Mutating a minibinder against a Solidesulfovibrio response regulator receiver protein

The target is a response regulator receiver protein from Solidesulfovibrio, possibly a single domain of it.

Target sequence: MTSERIRVLIIDDEALLGLAAQDYLEDEGRFEAFVAEDAESGLDLLRRQAIDVCLVDLRLPGSSGIEFMLQAQDLYPALRFLVHTGSPEEQFPKAIMQDIPGFRGVLYKPVADMEVIVRALDNALR

Starting binder: SLEEEVRRILDEYPDLAPYREEAEEYIDARRRGERPSRRASAALFYLARAVREVARRRAEARR

All structures and effects described here are computational predictions, not measurements.

Round 1 makes Y46M and R49S in the binder's third helix. Tyr46 lies against target Val111, Ala112 and Asp113 and hydrogen-bonds to the Ala112 backbone. Arg49 touches target Leu17 and hydrogen-bonds to His84 and the Thr85 backbone. Computationally, the mutant compares favorably with the starting binder, and it becomes the reference. Met46 meets target Asp113 and Met114, and Ser49 rests on Pro110. Less bulk may let the helix settle better despite the lost hydrogen bonds, though neither mutation can be credited alone.

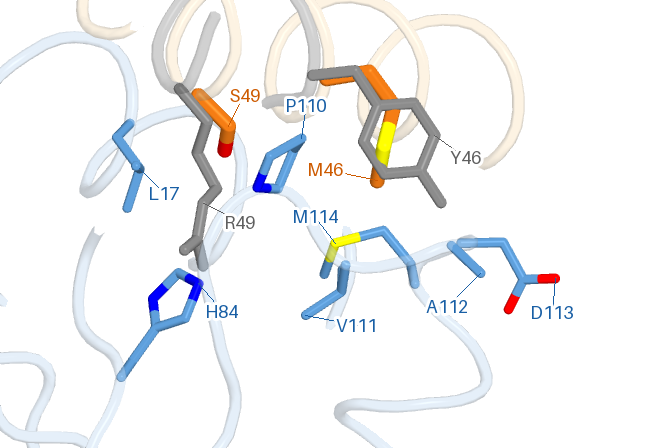
R49S and Y46M near target Leu17, His84 and Pro110 to Met114, with old side chains gray, new ones orange and target residues blue. Here and below, any dashes link polar atoms that lie close in one sampled model; the discussion ignores those that don't recur across predictions.

Round 2 tries F45L, also in the third helix. Phe45 sits among target Leu17, Ala21, His84, Met114 and Ile117. Modelled with the target, the variant seems a far weaker binder and is dropped. It has no reliable placement, so new contacts cannot be read. Leucine is probably too small to fill this largely hydrophobic pocket as an aromatic ring does.

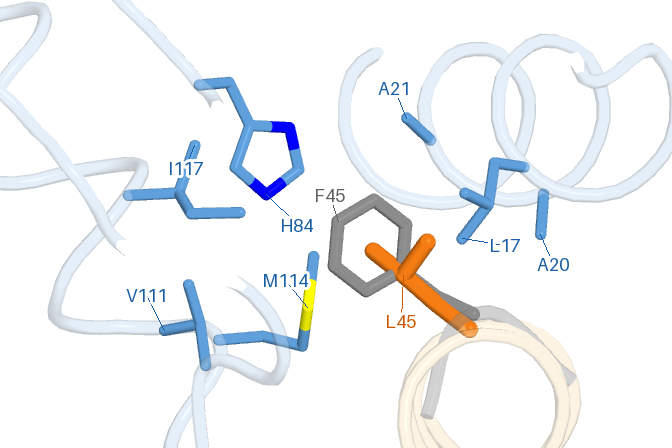
F45L among target Leu17, Ala21, His84, Met114 and Ile117.

Round 3 combines R35E and S49D. Arg35, in the loop before the third helix, touches target Glu26 and Asp27, while Ser49 contacts Pro110. Predicted binding goes down, and the reference stays. Asp49 gains hydrogen bonds to target His84 and the Val111 backbone, but Glu35 puts a negative charge beside Asp27, and binder Phe45 loses contact with His84. Repulsion or a disturbed pocket could each explain the decline.

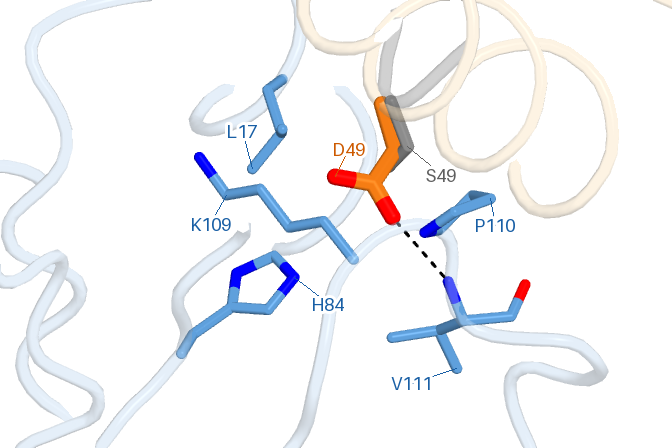
S49D with target Leu17, His84 and Lys109 to Val111.

Round 4 tests E60V near the binder's C-terminus, where Glu60 lies close to the like-charged target Glu89. According to the prediction, the binder is no better or worse at holding the target, and the mutation is not kept. Val60 makes no lasting contact, suggesting that the repulsion at this edge costs little.

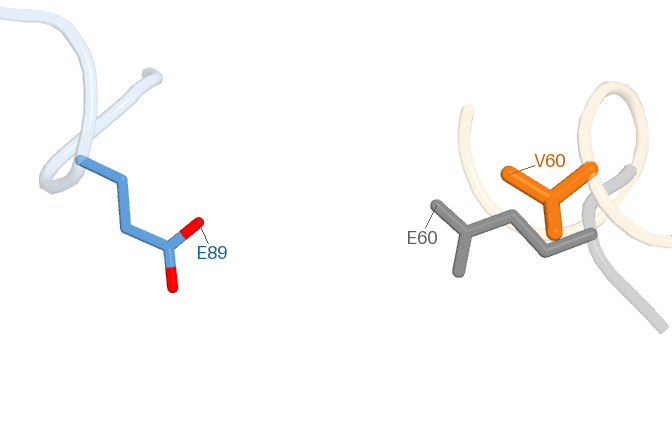
E60V beside target Glu89.

Round 5 pairs L2T in the first helix with Y26N in the second. Leu2 touches target Leu19, and Tyr26 lies on Ala20 and Asp23, hydrogen-bonding to the latter. The mutant is a far weaker predicted hit than the reference and is discarded. No dependable complex emerges. Both mutations remove nonpolar surface, and asparagine is probably too short to reproduce the tyrosine's hydrogen bond.

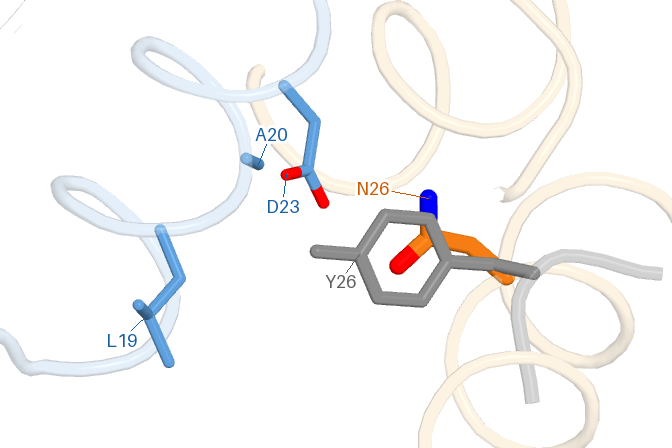
Y26N with target Leu19, Ala20 and Asp23.

Round 6 brings R30K in the second helix, and A48T and E53L in the third. Arg30 forms a salt bridge with target Asp23, Ala48 touches Leu16 and Leu17, and Glu53 has no stable partner. Together, the mutations appear to favor binding in the model, and all enter the reference. Lys30 preserves the salt bridge and reaches target Leu19, Thr48 keeps both leucines, and Leu53 grazes Lys109 and Pro110. Added nonpolar contact may be the benefit, but the individual shares are unknown.

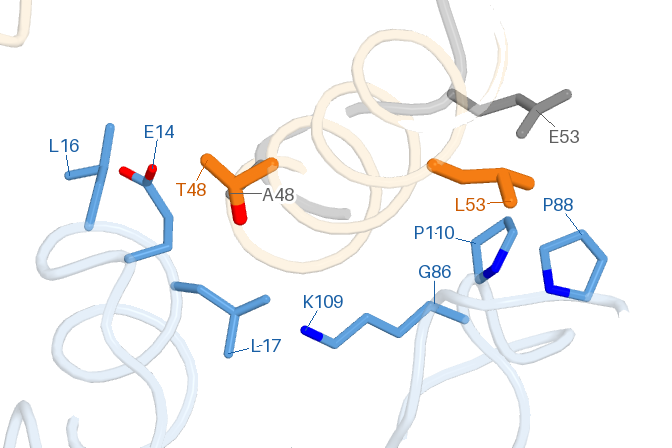
A48T and E53L near target Leu16, Leu17, Lys109 and Pro110.

Round 7 makes A50S in the third helix, where Ala50 only brushes target Pro110. Computationally, the mutant binds far better than the reference and replaces it. Ser50 and binder Leu53 now both rest on Pro110. The helix may seat more closely against this loop, although the contacts explain little of so large a gain.

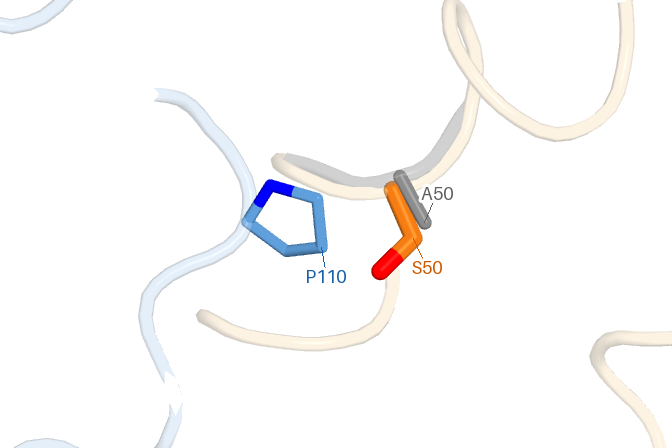
A50S beside target Pro110.

Round 8 tries E5D in the first helix, where Glu5 lies against target Leu16. The modelled variant seems no different as a binder and is not adopted. The shorter Asp5 hardly reaches Leu16, so this contact probably contributes little when made by an acidic side chain.

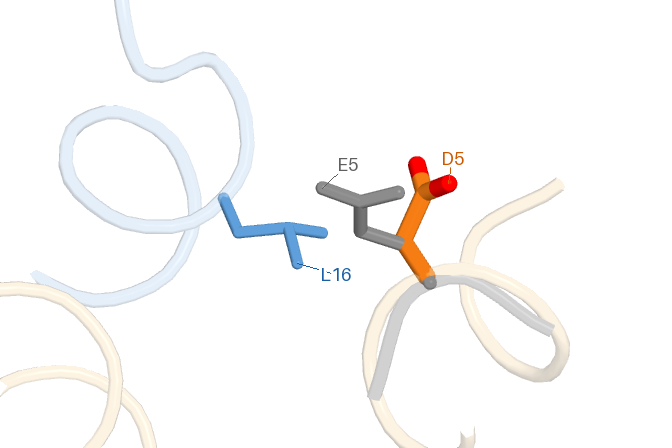
E5D beside target Leu16.

Round 9 combines E5T with L44A in the third helix. Glu5 contacts target Leu16, and Leu44 contacts Ala20. Predicted binding goes up, and both mutations carry forward. Thr5 stays on Leu16, while Ala44 only skims Leu16 and Ala20. Binder Tyr26 gains contact with Leu16 and a hydrogen bond to the Ala20 backbone. Trimming Leu44 may make room for the tyrosine, but the uncharged Thr5 could also contribute.

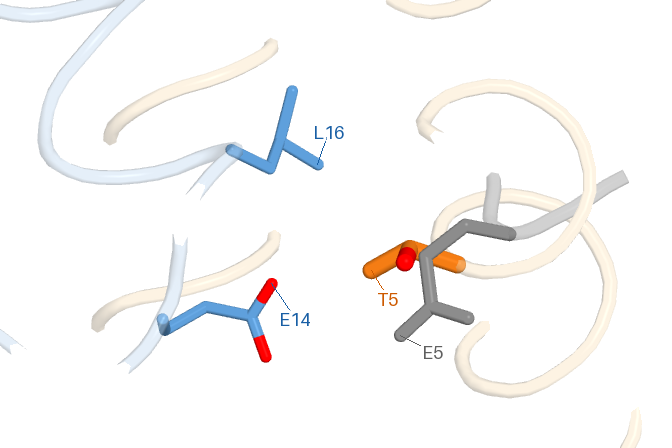
E5T near target Glu14 and Leu16.

Round 10 makes S41G and R52Y, both in the third helix. Ser41 sits against target Asp23 and Tyr24, and Arg52 touches Gly86 and the like-charged Arg59. According to the prediction, the binder becomes much worse at holding the target, so the reference stands. Tyr52 meets target Gly86 and Lys109, while Gly41 is left with a faint contact to Ala20. Binder Pro36 loses Asp23, and binder Arg38 loses its packing against Asp27 and Glu28. Glycine may loosen the start of the helix and the adjoining loop.

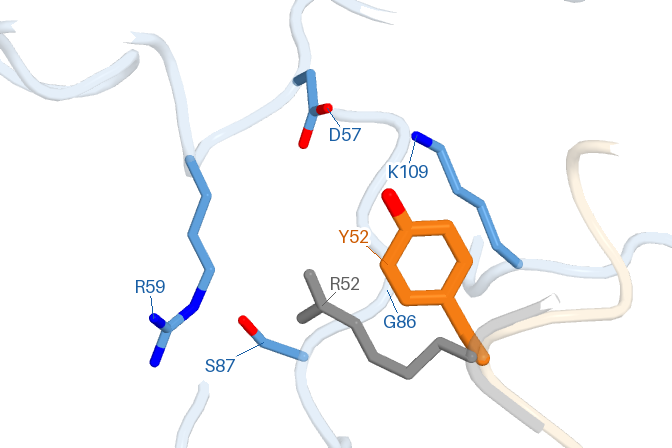
R52Y near target Arg59, Gly86 and Lys109.

Round 11 introduces S49Y and S50F. In the reference, Ser49 touches target Lys109 and Ser50 touches Pro110. This is a much weaker predicted hit, and neither mutation is kept. Tyr49 reaches target Leu17 and Lys109 to Val111, with a hydrogen bond to the Val111 backbone, but Phe50 finds no steady partner. Binder Leu2 loses Leu19, and binder Thr5 and Tyr26 lose Leu16. The large rings probably tilt the binder away from these contacts.

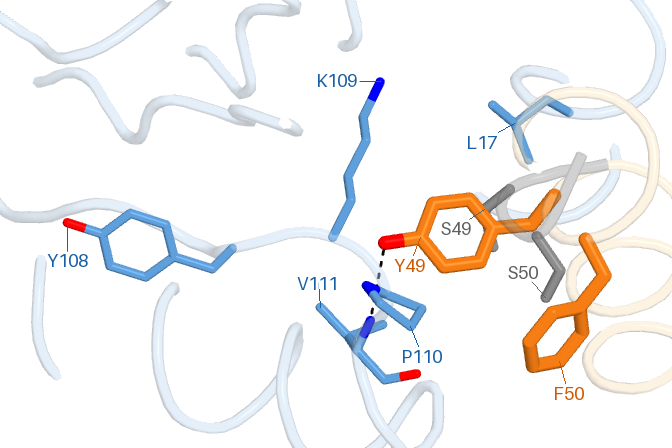
S49Y and S50F with target Leu17 and Tyr108 to Val111.

Round 12 combines T5H, R35Y and F45V. Thr5 touches target Leu16, Arg35 forms a salt bridge with Asp27, and Phe45 fills its pocket. As a set, the mutations appear to disfavor binding strongly in the model, and they are dropped. The binder cannot be placed with confidence. Given round 2, the small Val45 is the leading suspect, though the lost salt bridge or His5 may add to the damage.

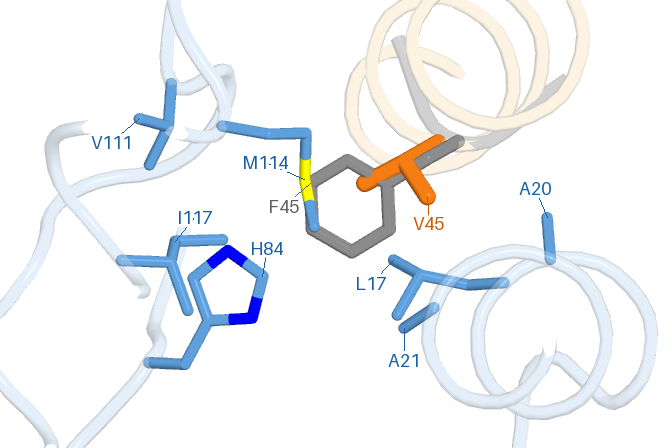
F45V among target Leu17, Ala21, His84, Met114 and Ile117.

Round 13 makes L2R, Y26F and S41G. Leu2 touches target Leu16 and Leu19, and Ser41 touches Asp23 and Tyr24. Tyr26 hydrogen-bonds to target Asp23 and the backbone of Leu19 and Ala20. Computationally, the mutant compares very unfavorably with the reference and is set aside. Again there is no trustworthy complex. Phe26 lacks the hydrogen-bonding hydroxyl, Arg2 brings charge to a nonpolar patch, and Gly41 is already suspect, so any of them could be responsible.

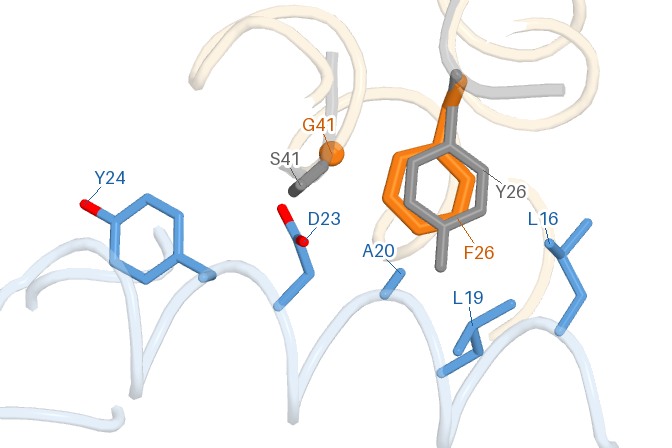
Y26F and S41G with target Leu16, Leu19, Ala20, Asp23 and Tyr24.

Round 14 tests R52Y alone, replacing the arginine beside target Arg59 and Gly86. The modelled variant seems about as strong a binder as the reference, which stays. Tyr52 again meets target Gly86 and Lys109, and contact with Pro110 passes from binder Ser50 to Ser49. Since the tyrosine is tolerated, the loss in round 10 most likely comes from S41G.

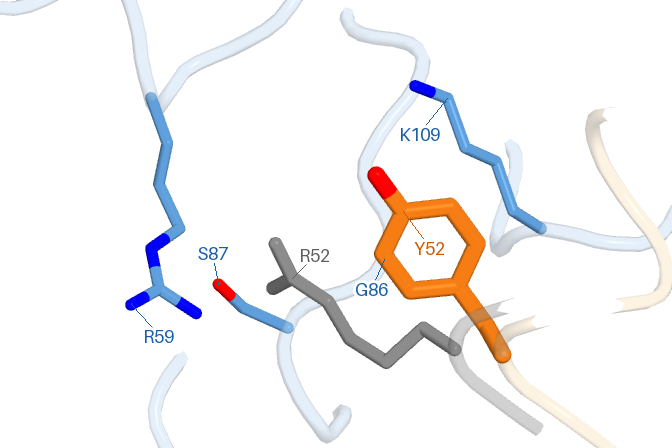
R52Y with target Arg59, Gly86, Ser87 and Lys109.

Round 15 combines L2G, F45Y and R56N. Leu2 touches target Leu16 and Leu19, Phe45 occupies its pocket, and Arg56, in the third helix, forms a salt bridge with target Glu89. Predicted binding stays roughly put, and the reference is unchanged. Tyr45 keeps most of the pocket contacts and adds hydrogen bonds to target His84 and the Val111 backbone. Gly2 and Asn56 only graze Leu16 and Gly86, respectively. The pocket seems to accept either aromatic ring, although gains and losses may be cancelling.

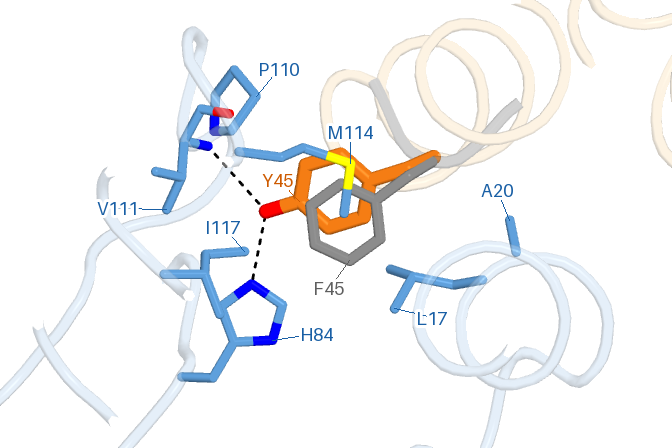
F45Y with target Leu17, His84, Val111, Met114 and Ile117.

Round 16 pairs R52P with R63Q. Arg52 lies against target Arg59 and Gly86, while the terminal Arg63 has no steady contact. According to the prediction, the binder becomes better at holding the target, and both mutations are kept. Pro52 retains Gly86, binder Thr48 gains target Glu14, and Gln63 stays free. Removing the charge near Arg59 is unlikely to be the whole reason, since R52Y does that without benefit. Proline may reshape the helix, but its effect is not separated from that of R63Q.

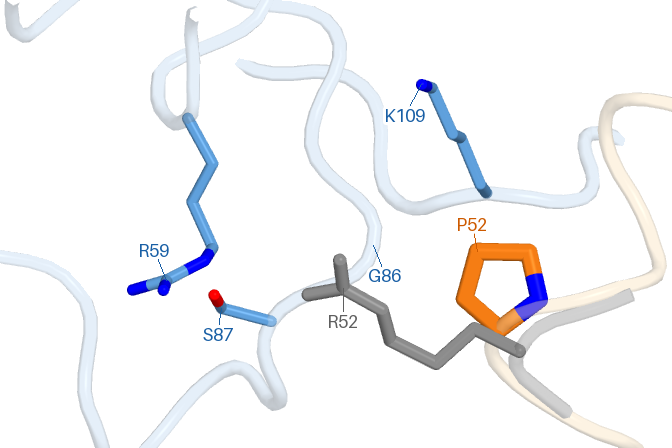
R52P with target Arg59, Gly86, Ser87 and Lys109.

The best design is this round 16 mutant, which is predicted to bind far better than the starting binder and has a confidently modelled interface. It carries E5T, R30K, L44A, Y46M, A48T, R49S, A50S, R52P, E53L and R63Q.

Final binder: SLEETVRRILDEYPDLAPYREEAEEYIDAKRRGERPSRRASAAAFMLTSSVPLVARRRAEARQ

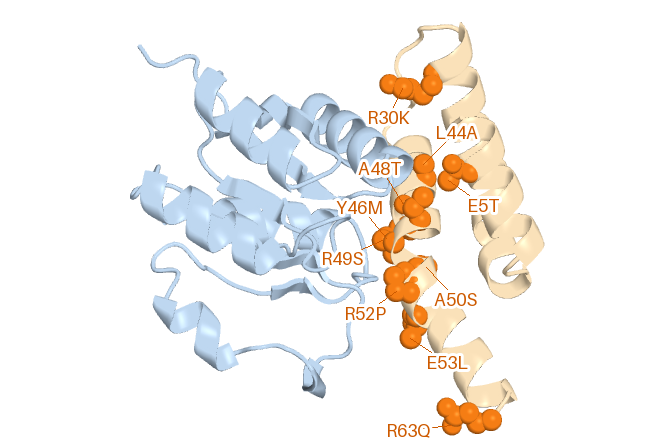
The final complex, with the target pale blue, the binder pale orange and side chains that differ from the start as orange spheres.

Against this target, the predictions favor an aromatic ring at binder position 45, in the pocket formed by target Leu17, Ala21, His84, Met114 and Ile117. Along the target helix running from Leu16 to Asp27, they favor keeping binder Tyr26 and Ser41, with positive side chains at 30, 35 and 38 to pair with target Asp23 and Asp27. Near target Pro110, they favor small residues at binder positions 49 and 50, with Ser50 the clearest single gain. Binder Thr5, Ala44, Met46, Thr48, Pro52 and Leu53 are supported only in combination, and position 60 appears to matter little.

The predictions argue against a smaller aliphatic side chain at binder position 45 and probably against glycine at 41. On the evidence of combined mutations, they also discourage replacing Tyr26, putting an acid at 35 and placing large rings at both 49 and 50.